Biochemist: A phenylalanine on a strand, beside a leucine-rich helix, marks this site on the target, a phage protein. The binder is an 83-residue minibinder.

Target: MMAKEIINNTERFILVQIDKEGTERVVYQDFTGSFTTSDSASYAQDFKSEENAKKIAETLNLLYQLTGNQNGVKVVKEVVDRTDLSSDKSVDSETM

Starting binder: SLIRELFLESIEDATAKSSKDAKNVVGNMIIDNFGDLEKKIIKRAGGAKTRKELKQAAIDVIKEYLASENVQSEVVKRLFALK

Computed backbone of the complex, before any changes:
């Protein structure tokens, strides 16, 4: 891969913790290397595949079940579409 | 020992319906820390007079360990490192 594209359509598989009040926090890796949660969705760790994310979520939910913790973790697919808007769209042909 | 037997019984009861991968990760983390957990179980169970009370002390100690943020982080690390 000789160039990294930013103007594209990408997808990530992230984990969202939901507490008993319904508050959502993403799972992320902090500066110490530990996994914790944040209310800032931009911090979310990409777990790379649906399969990886599902295994992790299932195991975290087992821990919550075993400990009586009312949190849950959901697997979420994040799709980001970055579209080039610098192309000229003012010509009449675009509108019909 | 009786404490070890109650410890293993408690883990098996708690994880009986979970997937093999989840059981293995959680089980291995408990086993890796068995020495420390056993000491805590003995301390917690100091007044226990029945097998049921001793088993409850073991369950409580295991739950407190599994609830720690360090354990949750380590679960993610172990599973994510497999990929």
């Amino acid at each position: 891969m000789m160039a990294k594209e930013i103007i594209n359509n990408t997808e990530r598989f992230i984990l969202v913790q939901i507490d008993k009040e319904g508050t959502e926090r993403v799972v992320y890796q902090d500066f110490t290397g530990s996994f914790t949660t944040s209310d800032s969705a931009s911090y979310a760790q990409d777990f790379k595949s649906e399969e990886n994310a599902k295994k992790i979520a299932e195991t975290l939910n087992l821990l919550y079940q075993l400990t009586g913790n009312q949190n849950g973790v959901k697997v979420v697919k994040e799709v980001v579409d970055r579209t080039d808007l610098s192309s000229d769209k003012s010509v009449d042909s675009e509108t019909m | 020992s009786l404490i070890r037997e109650l410890f293993l019984e408690s883990i098996e009861d708690a994880t009986a319906k979970s997937s093999k991968d989840a059981k293995n990760v959680v089980g291995n983390m408990i086993i890796d820390n068995f020495g420390d957990l056993e000491k805590k179980i003995i301390k917690r169970a100091g007044g226990a007079k029945t097998r049921k009370e001793l088993k409850q002390a073991a369950i409580d100690v295991i739950k407190e360990y599994l609830a720690s943020e360090n354990v949750q982080s380590e679960v993610v690390k172990r599973l994510f490192a497999l990929k």

Structural biologist: Every structure and outcome here is computed, and none rests on a binding measurement.

Biochemist: How does the binder swap K83→R affect affinity?

Structural biologist: This terminal lysine rests against target N52. No discernible effect is predicted. Arginine hydrogen-bonds to N52 but approaches the positive target K55, whose salt bridge to binder D21 disappears. Those changes may cancel.

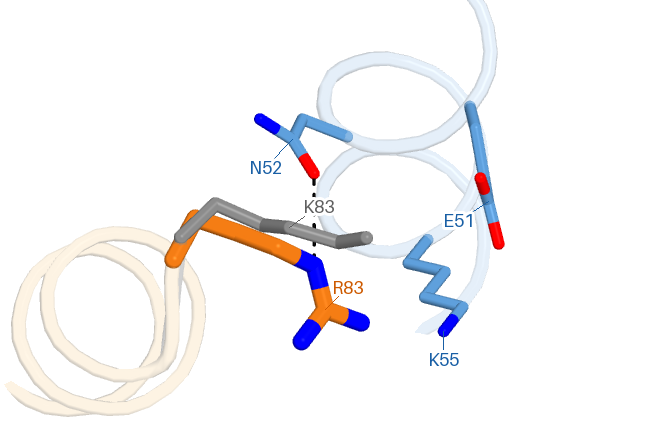
K83→R, old side chain gray and new orange, with target E51, N52 and K55 in blue. Each close-up shows one of several predicted models, with close polar atoms joined by dashes; the description keeps to bonds found in a majority of the models.

Biochemist: Would binder L66→F, in helix 3, be a gain or a loss?

Structural biologist: The leucine meets L63 and L66 of the target. A large predicted loss. The variant has no reliable placement, so I can only suspect that the ring is too bulky.

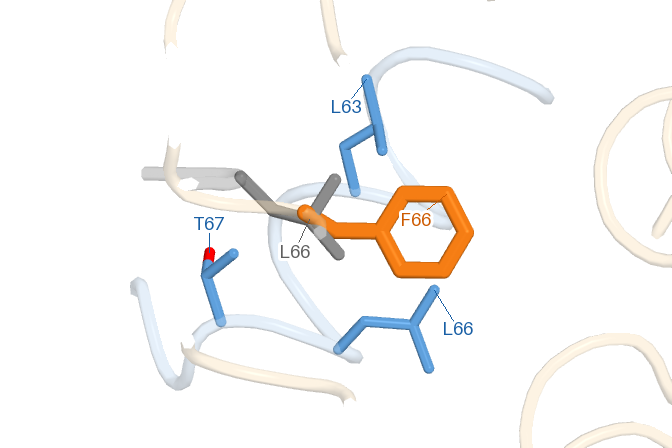
Binder L66→F with target L63, L66 and T67.

Biochemist: Imagine only V76→Y, in helix 4. How does affinity compare?

Structural biologist: Valine nestles among target F35, F47, I56 and L60. Predicted affinity is lower. Tyrosine reaches target V27 but loses F47, while binder S73 and K77 stop packing against F35. The ring probably crowds this pocket.

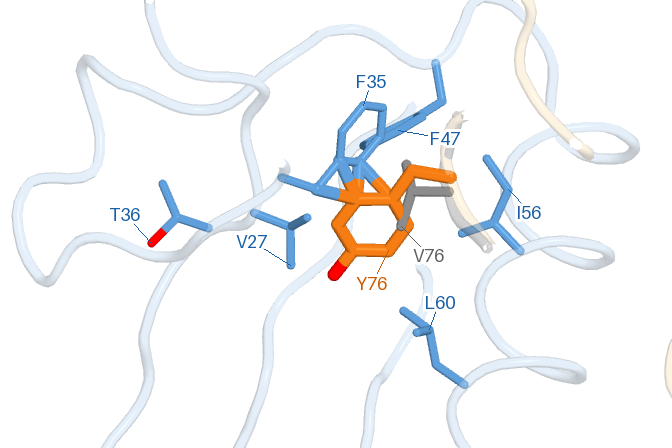
V76→Y among target V27, F35, F47, I56 and L60.

Biochemist: How do you rate binder L66→Q?

Structural biologist: It replaces the same leucine against target L63 and L66. Very harmful, by prediction. Again the placement is uncertain. With both polar and aromatic replacements faring badly, this spot seems to need leucine's shape as well as its hydrophobicity.

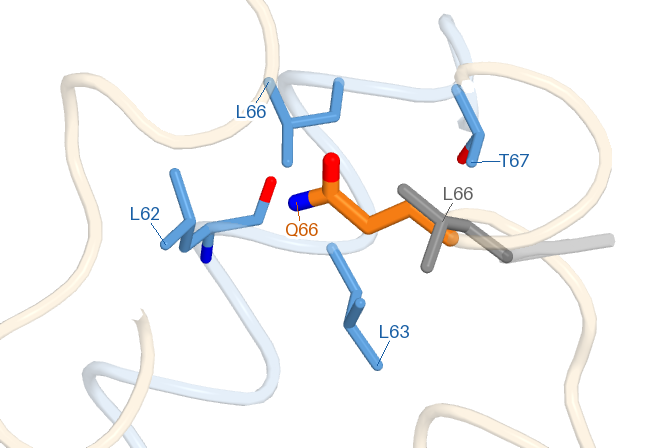
Binder L66→Q, overlaid on the working design's pose, with target L62, L63, L66 and T67.

Biochemist: What does K83→N do to affinity?

Structural biologist: The lysine, as before, touches target N52. Predicted affinity increases, and this becomes the working design. Asparagine hydrogen-bonds to N52, and binder Q72 to target Y64. Arginine also bonds to N52, so the advantage may lie in doing so without a positive charge near target K55.

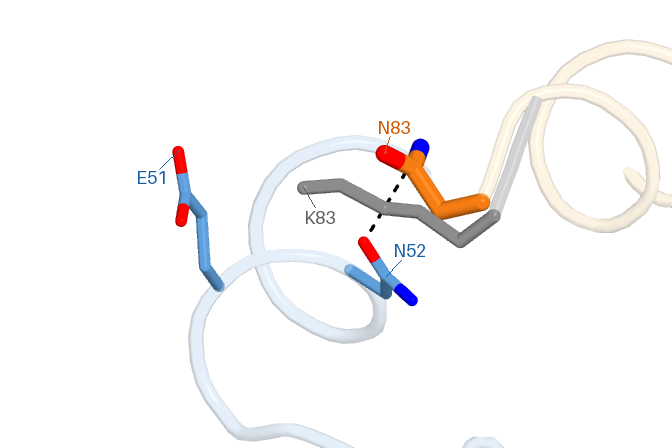
K83→N with target E51 and N52.

Biochemist: Is V76→L a gain or a loss?

Structural biologist: Valine occupies the pocket of target F35, F47, I56 and L60. A large loss is predicted. Leucine keeps only F35 and L60. Both larger replacements lose F47, suggesting a close fit around valine, though size alone doesn't explain leucine's steeper drop.

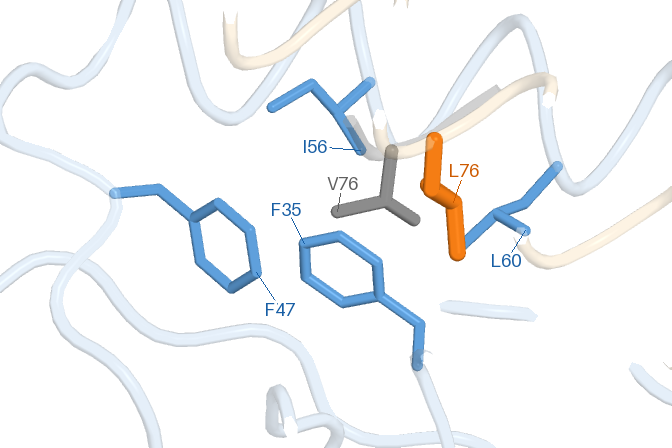
V76→L among target F35, F47, I56 and L60.

Biochemist: How would the working design compare if it carried V75→I?

Structural biologist: This helix 4 valine touches target T59, L60 and L63. Expected affinity is comparable. Isoleucine retains only L63, and other contacts along that target helix lapse, while binder F80 gains target I56. The packing seems to redistribute without benefit.

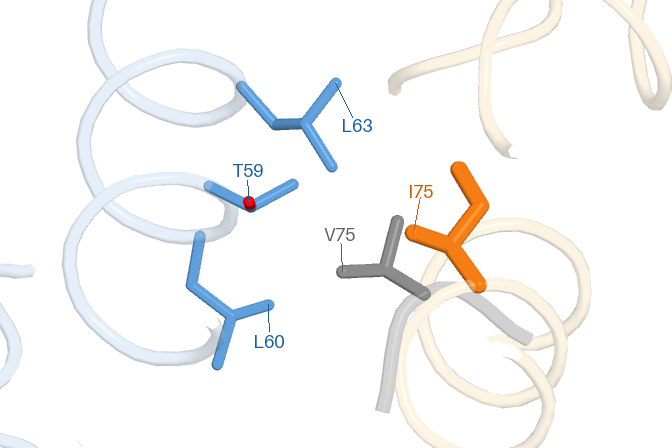
V75→I with target T59, L60 and L63.

Biochemist: How does S73→K rate, also in helix 4?

Structural biologist: Serine lies against target F35 and hydrogen-bonds to its backbone. The swap is predicted to be very harmful. No dependable binding arrangement emerges, but a long, charged lysine probably cannot reproduce that close approach to the strand.

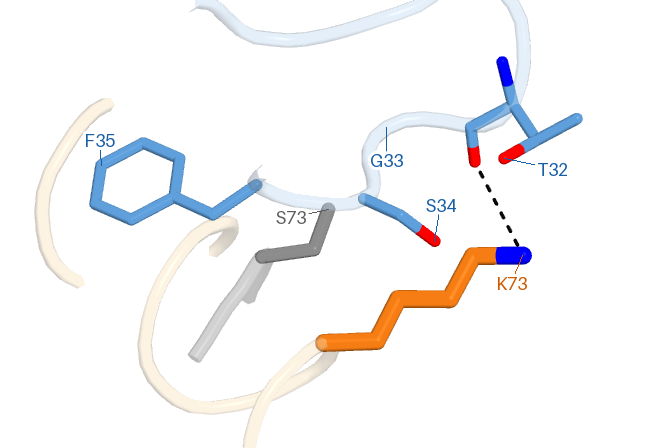
S73→K beside target T32, G33, S34 and F35.

Biochemist: What is the effect of F80→D, further along that helix?

Structural biologist: The ring lies across target Q45, F47 and K48. Predicted affinity decreases sharply. Aspartate makes just a hydrogen bond to Q45, apparently poor compensation for the lost nonpolar packing.

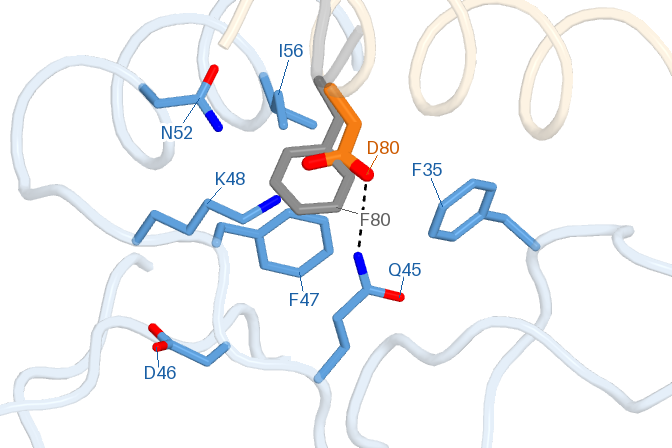
F80→D with target Q45, F47, K48 and their neighbors.

Biochemist: And F80→L, gain or loss?

Structural biologist: It removes the same ring from target Q45, F47 and K48. Neither one, by prediction. Leucine settles against target F35, F47 and I56, and binder K77 hydrogen-bonds to the backbone of target G33. Given the aspartate result, hydrophobicity seems to matter more than aromaticity. The working design keeps phenylalanine.

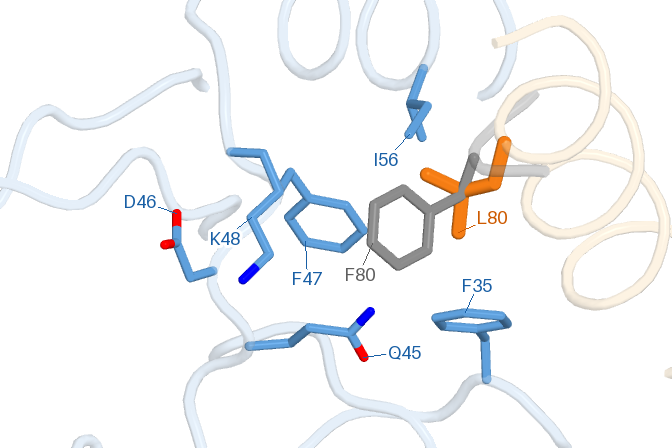
F80→L with target F35, Q45, F47, K48 and I56.

Biochemist: Suppose the only difference is D21→N, in helix 2.

Structural biologist: Aspartate forms a salt bridge with target K55. Modelled affinity is roughly unchanged. Asparagine still touches K55, while binder A22 and V26 gain target L62, and binder V25 gains target T59. Either the bridge contributes little or the new packing offsets its loss.

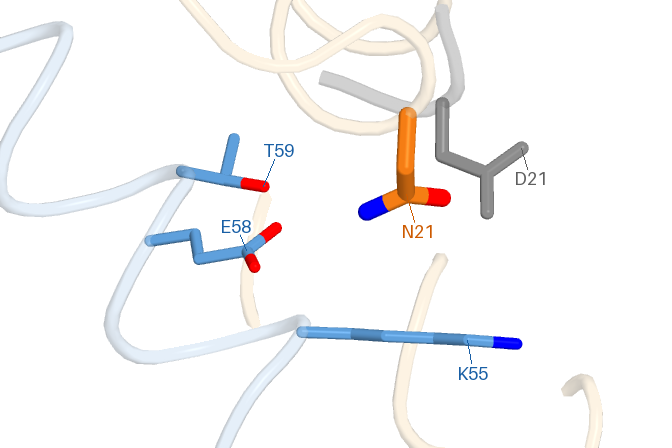
D21→N with target K55, E58 and T59.

Biochemist: How would you rate A14→L, in helix 1?

Structural biologist: Alanine only grazes target L66. Beneficial, the prediction suggests, and the swap joins N83 in the working design. Leucine now packs against that target leucine, plausibly burying hydrophobic surface that a methyl group hardly reaches.

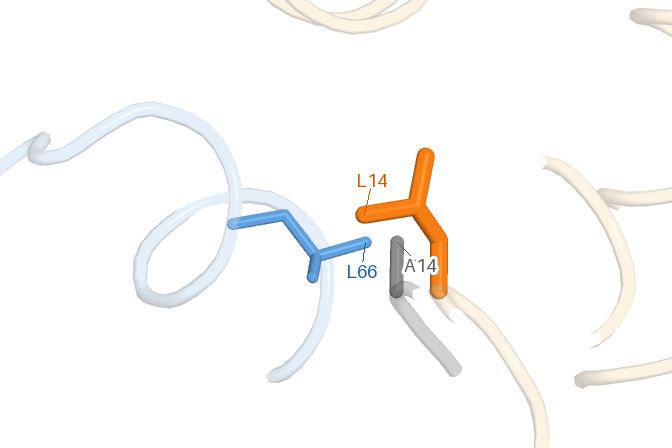
A14→L with target L66.

Biochemist: What happens to affinity with L79→E, in helix 4?

Structural biologist: Leucine covers target I56 and T59. Computed affinity falls steeply. Glutamate touches target K55 and I56 and hydrogen-bonds to T59, but the binder shifts, and its V76 loses target F47, I56 and L60. A charge here probably unsettles the neighboring hydrophobic cluster.

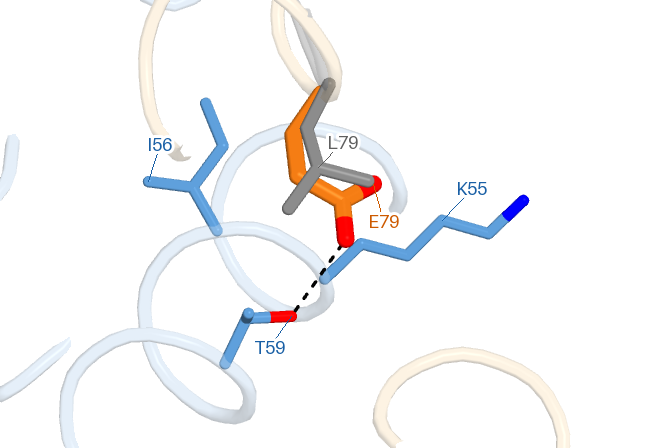
L79→E with target K55, I56 and T59.

Biochemist: Would A22→M, in helix 2, help or hurt binding?

Structural biologist: Alanine sits against target T59. Neither is predicted. Methionine adds target L62, but binder V26 loses target L63 and binder V75 loses T59. It looks like an even trade, and alanine stays.

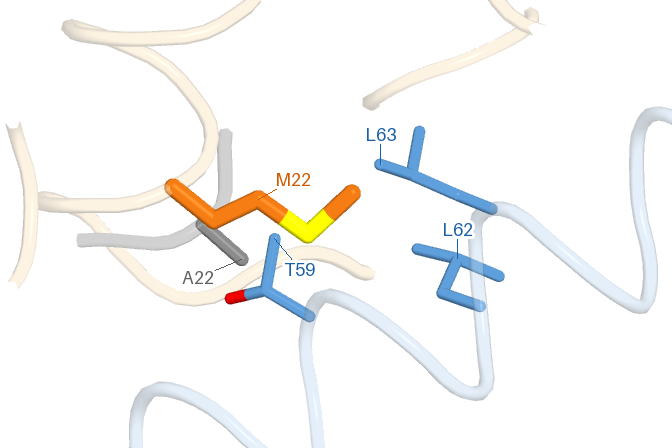
A22→M with target T59, L62 and L63.

Biochemist: Picture the working design with S18→M, in the loop before helix 2. How does it compare?

Structural biologist: Serine now just brushes target L62. Predicted affinity is higher, and the swap is carried forward. Methionine and binder K17 both pack against L62. Covering that leucine may help, although A22→M also reaches it and loses the same contacts elsewhere, so contacts alone don't explain the difference.

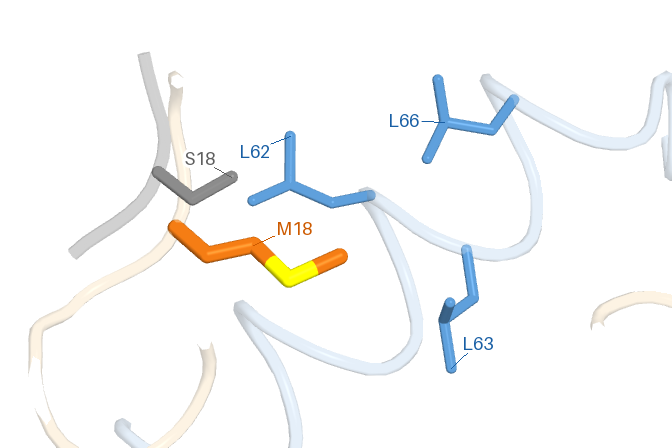
S18→M with target L62, L63 and L66.

Biochemist: What is your rating of Q72→M, in helix 4?

Structural biologist: Glutamine skims target L60, L63, Y64 and T67. Most likely neutral, as modelled. Methionine packs more closely against L60, L63 and Y64, with no clear reason why that brings no benefit. Glutamine stays.

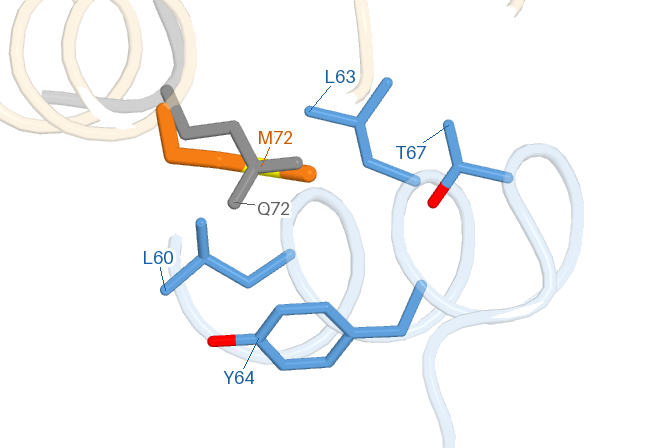
Q72→M with target L60, L63, Y64 and T67.

Biochemist: Which variant is best overall?

Structural biologist: The one carrying A14→L + S18→M + K83→N. Its predicted binding is far better than the starting binder's, and its interface is confidently modelled.

Its sequence: SLIRELFLESIEDLTAKMSKDAKNVVGNMIIDNFGDLEKKIIKRAGGAKTRKELKQAAIDVIKEYLASENVQSEVVKRLFALN

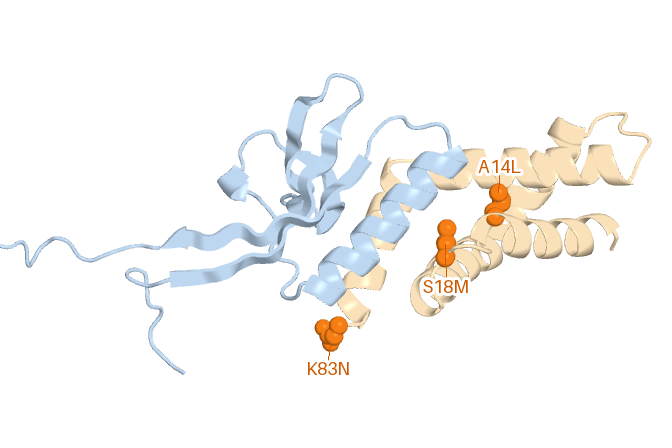
The final complex, target pale blue and binder pale orange, with side chains changed from the start as orange spheres.

Biochemist: So what does this target want from a binder?

Structural biologist: The predictions favor an interface built on binder helix 4: serine at 73 to bond with the backbone of target F35, compact valine at 76 in the pocket, leucine at 79 over target I56 and T59, and phenylalanine or leucine at 80. Helix 3 supports it with leucine at 66 against target L63.

Around that core, they favor leucine at binder 14 and methionine at 18, covering target L66 and L62. Neutral asparagine is preferred to lysine or arginine at binder 83, though its bond to target N52 is not evident in the final complex. Binder positions 21, 22, 72 and 75 tolerate the swaps discussed without gaining from them.

On the binder, the predictions argue against enlarging V76, putting lysine at 73, placing acidic residues at 79 or 80, or exchanging L66 for phenylalanine or glutamine.